Side-chain edits to a minibinder against NifZ

The target is the nitrogen fixation protein NifZ from Reinekea: MNTVANQVPKFAYGDEVRVVKNIRNDGTYQSNIKGRLLARRGRTGFIRHAGYYQQDQIVYQVHFLDTNEIIGCREVELISAKEHWVNNDFEYGDKAVLTVALNLEGQRIASKNDTVTVLAVDRENDEICYRIQIGEHDIDVPARALTLPADETAGLG

The starting design is a 92-residue minibinder: MFTKEEQKREAIEDAKEILKDFSKLAEKARYTDNYNLRDLLDYMEDFKIIAKELKKLYKETKDEELKEVLKEIKKAKKENSKLYKEQKKKRQ

In silico complex, binder last:
């Protein structure tokens, strides 16, 4: 049975959006530099088209007026430009280091200095919160529970 | 689609833009709190990617501009590493 993408696009033509993660060439662009930076996080642009990649991912064509470039961005990489945004440490897909141990229902599920994966960022409150993945668990933690790696060569992803 | 000359030009132009943008971030990191420490980590990835491409193209072309730009990238990468370590330590 073929699965048709049922995801309704969050953004419409002409919406102004902000890129919240660096957009890099994942090998689908004509450029010969895989991983090349296409759009730096924090930039804003306008939706010109929304389509599906491989029938299951919404990809927007985002027009950046200052450079007159159109860059494909995935939905998780964008927020409305009207949303409150601060340049926080982590975004979807990043690896982060725990500053504290975590327990769930009385059971230790992660230790201080463990590496976890960020699944989402909640900017609705004054303190930013992250949803993180630990094994089979998804847990919401305050921003202070996560820190950047001490070794800059490890990177965030 | 890209000729060797076009590949060289693309890589040099990308490297120069990265260097310009990093110079702005480095100034902010030295003199203000108006920047995010994660941005220094992001630039480490940029430097790694472009240095690899510049090295590849230099081996293929022996173009002196590629060599000069690669030197600038390596210098900036060292500066970035120093800044990140200093700033991470301050925030402990």
């Amino acid at each position: 049975m073929n699965t048709v993408a049922n995801q309704v696009p969050k953004f419409a033509y002409g919406d102004e959006v902000r890129v919240v993660k660096n957009i890099r060439n994942d090998g689908t662009y004509q450029s010969n530099i895989k991983g090349r930076l296409l759009a730096r996080r924090g930039r804003t642009g306008f939706i010109r088209h929304a389509g599906y990649y491989q029938q299951d991912q919404i990809v927007y064509q985002v027009h950046f007026l200052d450079t007159n470039e159109i860059i494909g961005c995935r939905e998780v990489e964008l927020i409305s430009a009207k949303e409150h945004w601060v340049n926080n440490d982590f975004e979807y897909g990043d690896k982060a280091v725990l500053t504290v141990a975590l327990n769930l229902e009385g059971q230790r599920i992660a230790s201080k200095n463990d590496t976890v994966t960020v699944l989402a960022v909640d900017r609705e409150n004054d303190e930013i919160c992250y949803r993180i993945q630990i094994g089979e668990h998804d847990i919401d933690v305050p921003a202070r529970a996560l820190t950047l790696p001490a070794d800059e060569t490890a990177g965030l992803g | 689609m890209f000729t060797k000359e076009e590949q060289k030009r693309e890589a040099i132009e990308d490297a120069k833009e990265i260097l310009k943008d990093f110079s702005k971030l480095a100034e902010k990191a030295r003199y203000t709190d108006n920047y995010n420490l994660r941005d220094l980590l992001d630039y480490m990835e940029d430097f790694k990617i472009i240095a690899k491409e510049l090295k590849k193209l230099y081996k293929e072309t022996k173009d002196e501009e590629l060599k000069e730009v690669l030197k600038e990238i390596k210098k900036a990468k060292k500066e970035n590493s120093k800044l990140y370590k200093e700033q991470k330590k301050k925030r402990q």

The site consists almost entirely of target loops. Binder helix 1 lies against target S31, N32, I33 and R36. Helix 2 passes target R24, R40 and R41 and reaches D89 and D94, while helices 2 and 3 both meet the stretch around target L148 and P149. All structures and changes in binding described here come from computation, not from experiment. Each mutant is compared with the template, meaning the best design up to that point, and edits always refer to binder residues.

The first mutant, M1->T, comes out level with the template in the prediction. Neither methionine nor threonine makes a lasting contact with the target from this terminal loop position, and the edit is not kept.

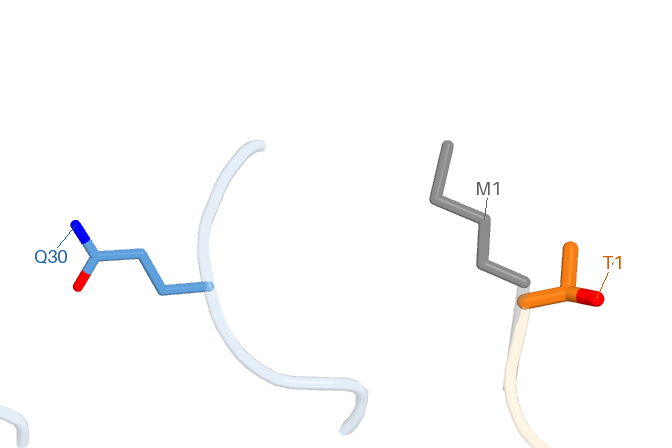
M1->T near target Q30, with the old side chain in gray, the new one in orange and target residues in blue. Dashes in these pictures mark polar contacts in a single prediction; the description keeps to bonds found in a majority of the models.

D42->R comes out far behind in the prediction. The original aspartate, on helix 2, only grazes target N22, R24, R41 and L156, and the mutant cannot be placed reliably on the target. A positive charge beside two target arginines is a plausible cause, though there are no new contacts to inspect.

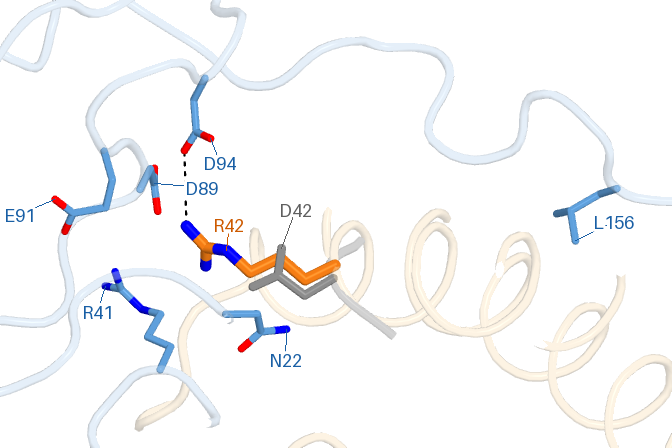
D42->R with target N22, R41, D89, E91, D94 and L156.

With R38->Y and Y43->D together on helix 2, the prediction puts the mutant far behind, again without a dependable binding arrangement. In the template, binder R38 forms a salt bridge with target D94, hydrogen-bonds to the backbone of D89 and rests against L148, while binder Y43 lies along target R40. Tyrosine cannot supply that salt bridge, and aspartate lacks the broad ring that meets R40. Either loss could be responsible.

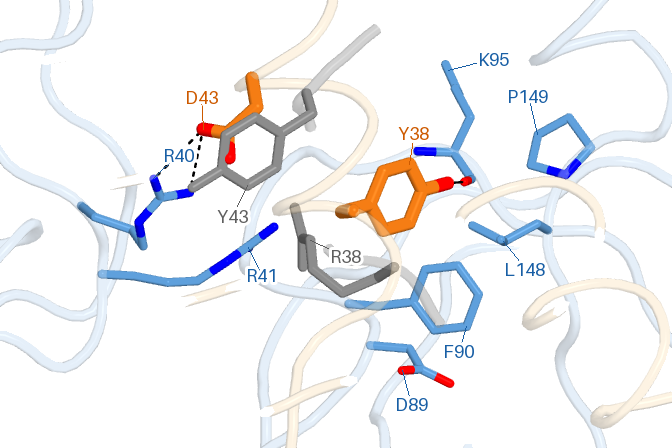
R38->Y and Y43->D with target R40, R41, D89, F90, K95, L148 and P149.

The pair D42->V and M44->I also falls far behind in the prediction, and its position on the target is unresolved. The edits remove the acid near target R41 and the methionine that touches target E152. Both new residues branch close to the backbone, which may suit helix 2 less well, but their effects cannot be separated.

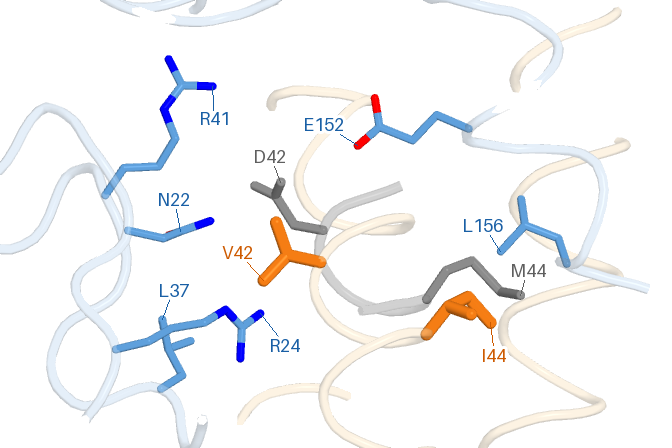
D42->V and M44->I with target N22, R24, L37, R41, E152 and L156.

D14->Q, on helix 1, leaves predicted binding about where it was. Glutamine stays against target R36 but gives up the aspartate's salt bridge, and elsewhere binder K48 gains a hydrogen bond to the backbone of target T153. The salt bridge thus appears dispensable. The template is unchanged.

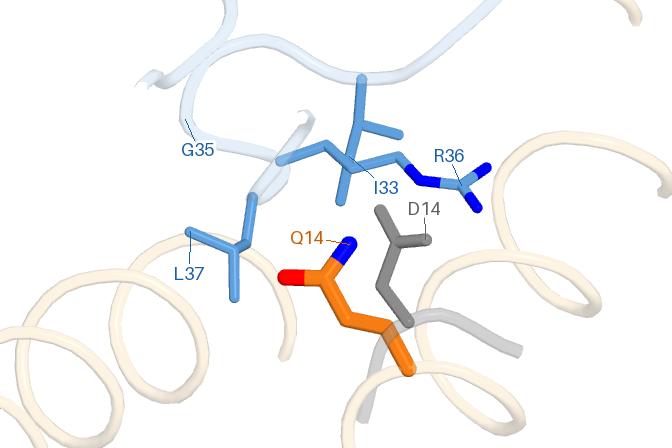
D14->Q with target I33, G35, R36 and L37.

The mutant carrying Q7->K and L41->Y comes out ahead in the prediction. On helix 1, lysine touches target N32 as glutamine did. On helix 2, tyrosine keeps the leucine's contacts with target L148 and P149 but not those with E152 and L156. Binder E10 gains a hydrogen bond to the backbone of target N32, binder D42 gains one to target N22, and binder M44 moves from target E152 to D151. An aromatic ring may sit well against leucine and proline, but neither edit is tested alone. Both are carried into the new template.

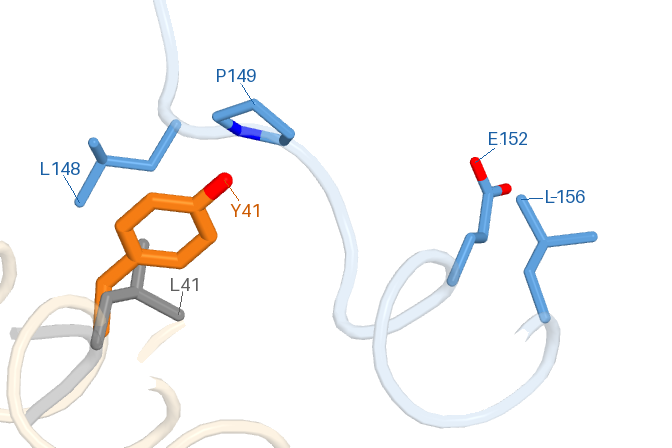
L41->Y with target L148, P149, E152 and L156.

Combining F2->K with R38->H puts the mutant far behind in the prediction. Histidine hydrogen-bonds to target R41 and touches F90 and L148, but loses the arginine's salt bridge to D94 and its bond to the D89 backbone. In the terminal loop, lysine trades the phenylalanine's contact with target N32 for a hydrogen bond to the backbone of Q30. Binder K7 and E10 also lose contacts with the target's S31–N32 segment. Two parts of the interface are disturbed, and either could account for the decline.

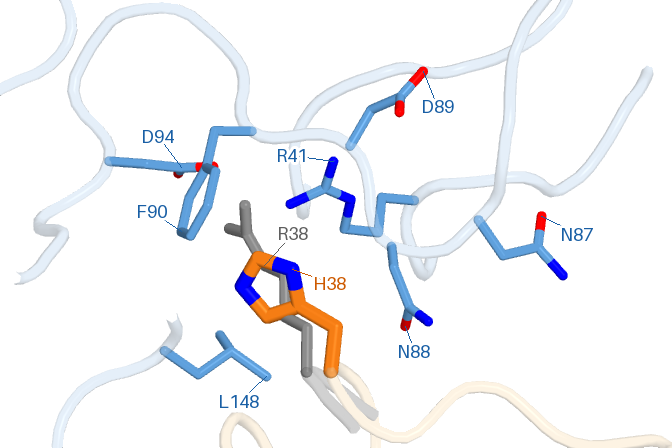
R38->H with target R41, N87, N88, D89, F90, D94 and L148.

In the prediction, D14->L comes out ahead. Leucine gives up the salt bridge to target R36, remains against that side chain and additionally reaches target I33. Glutamine, on the earlier template, also dropped the charge but made no contact with I33 and brought no gain, so the added nonpolar contact is the likely benefit. This mutant becomes the template.

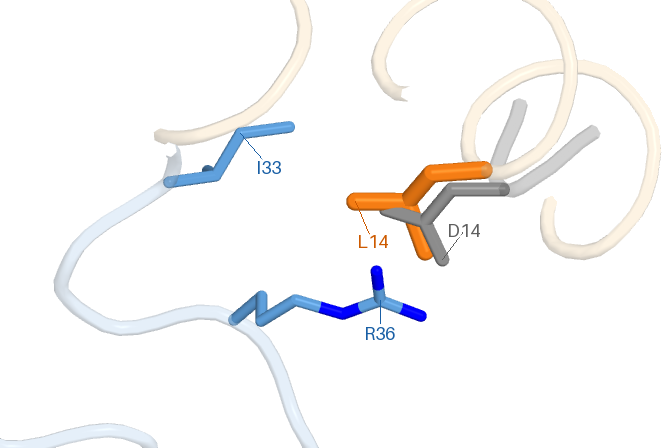
D14->L with target I33 and R36.

K7->A with Y84->R lands far behind in the prediction. Alanine only brushes target N32. On helix 3, the tyrosine had rested against target L148 and D151 and hydrogen-bonded to the backbone of P149, whereas arginine holds no contact at all. Binder R38, Y41 and M44 each lose a contact in the same stretch. This suggests that the ring helps organize the patch, although the alanine may contribute to the loss.

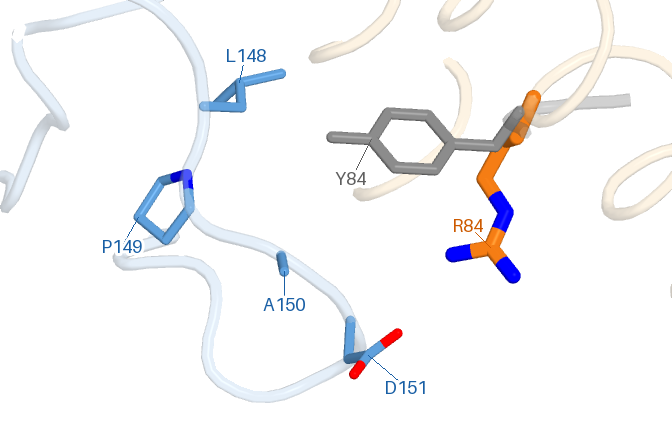
Y84->R with target L148, P149, A150 and D151.

The prediction places R38->K with D42->L behind the template. Lysine reproduces the arginine's contacts, including the salt bridge to target D94. Leucine loses the aspartate's hydrogen bond to target N22 and salt bridge to target R41, although binder D39 now pairs with that arginine. Binder Y41 also loses target L148. The contacts point toward position 42, consistent with the earlier mutants lacking this acid, but the lysine cannot be excluded as a cause.

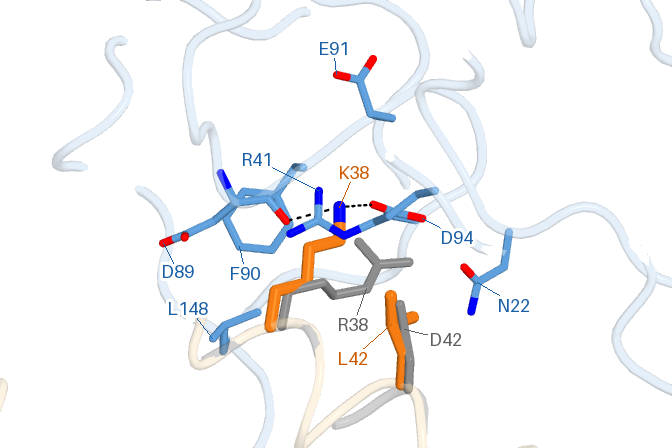
R38->K and D42->L with target N22, R41, D89, F90, E91, D94 and L148.

E10->D paired with Y84->K comes out far behind in the prediction. On helix 1, the shorter aspartate retains the salt bridge to target R36 but loses the glutamate's hydrogen bonds to S31 and the N32 backbone, along with its contact with I33. Binder F2 and K7 lose target N32 as well. At position 84, lysine, like arginine, makes no lasting contact. Keeping the charge at position 10 does not preserve its contacts, though the outcome reflects both edits.

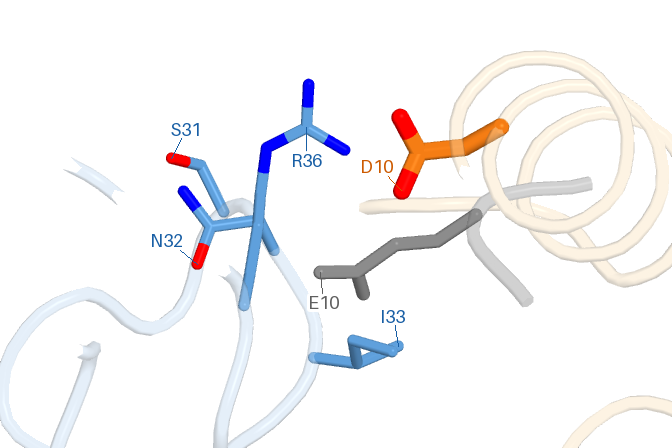
E10->D with target S31, N32, I33 and R36.

For E17->Y on helix 1, the prediction has the mutant behind. Glutamate only skims target R36, and tyrosine finds no stable partner. Elsewhere, binder R91 loses a salt bridge to target D89 and binder N36 gains a hydrogen bond to target N87. Removing an acid near an arginine may matter, but the local contacts do not clearly explain the result.

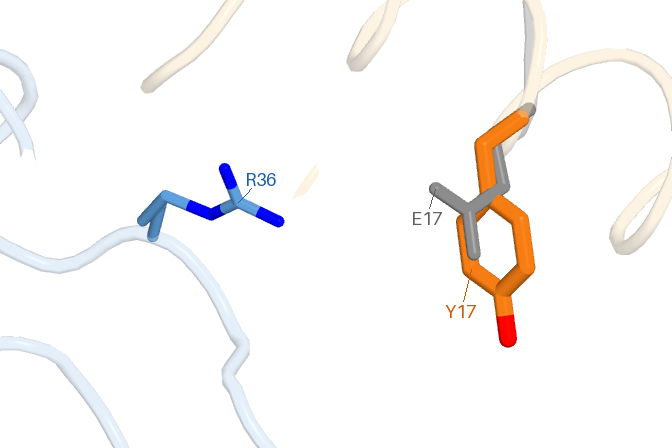
E17->Y with target R36.

I50->L, on helix 2, likewise comes out behind in the prediction. A marginal contact with target I33 disappears, while binder K85 gains one with target D151. These small shifts leave the result unexplained, though the change in branching could affect how the binder's helices fit together.

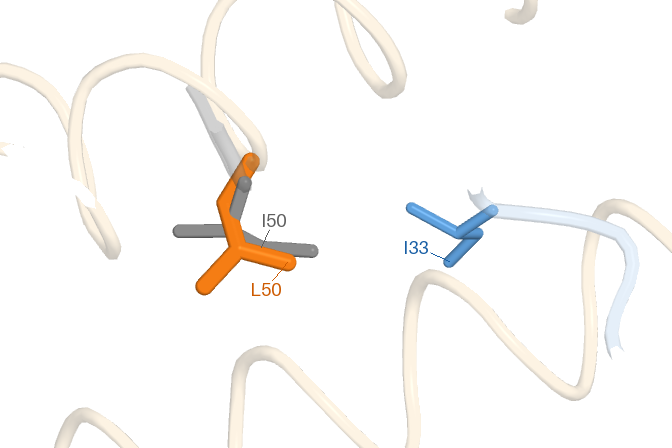
I50->L with target I33.

Together, L14->E and K88->S leave the mutant far behind in the prediction. Glutamate restores a salt bridge to target R36 but loses I33, and binder F2 and K7 lose their contacts with the same target loop. On helix 3, serine does not reach target L148 as the lysine did. The result agrees with a preference for leucine at position 14, but its size cannot be assigned to either edit.

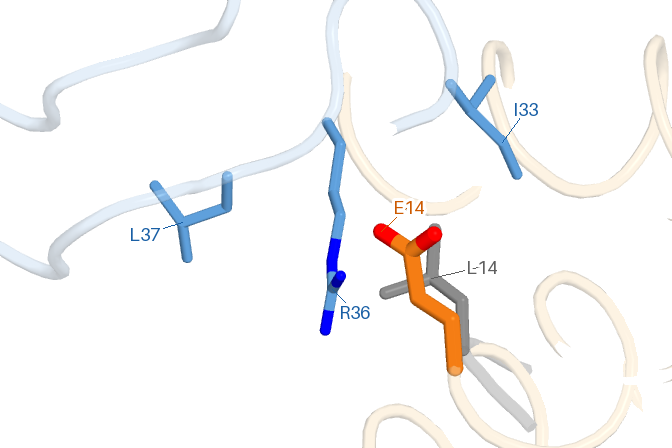
L14->E with target I33, R36 and L37.

L37->A, on helix 2, falls behind the template in the prediction. The binder's leucine sits against target L148, which alanine scarcely reaches. A new hydrogen bond from binder D39 to target N87 apparently does not make up for the lost nonpolar contact.

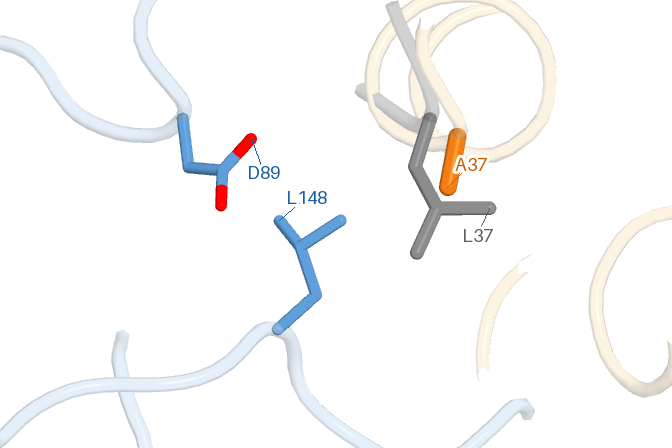
L37->A with target D89 and L148.

The best design overall carries Q7->K, D14->L and L41->Y. It comes out far ahead of the starting design in the prediction, and its interface is modelled with confidence.

Its sequence is: MFTKEEKKREAIELAKEILKDFSKLAEKARYTDNYNLRDLYDYMEDFKIIAKELKKLYKETKDEELKEVLKEIKKAKKENSKLYKEQKKKRQ

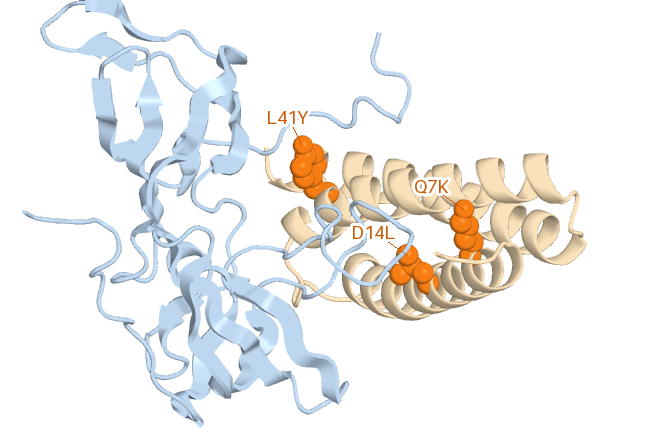
The final complex, with the target in pale blue, the binder in pale orange and side chains that differ from the start as orange spheres.

The predictions favor a binder that covers two nonpolar spots on NifZ and matches the charges between them. At target I33 and R36, they favor leucine at binder position 14 over the polar residues tried, with glutamate at position 10 long enough to hydrogen-bond to the S31–N32 segment and F2 and K7 alongside. Around target L148 and P149, they favor leucine at binder position 37, tyrosines at 41 and 84, and a long side chain at 88. Between these spots, they favor a long, positive side chain at binder position 38 for target D94, and aspartate at 42 for target N22 and R41. Binder D46 pairs with target R24 and R40 but is untested.

Single edits support positions 14, 37 and 42 most directly, while the other preferences rest on paired edits. The predictions disfavor removing the acid at 42, shortening the side chains around target L148, and replacing binder Y84 with a basic residue. Peripheral positions are not necessarily free to change either, since both E17->Y and I50->L reduce predicted binding.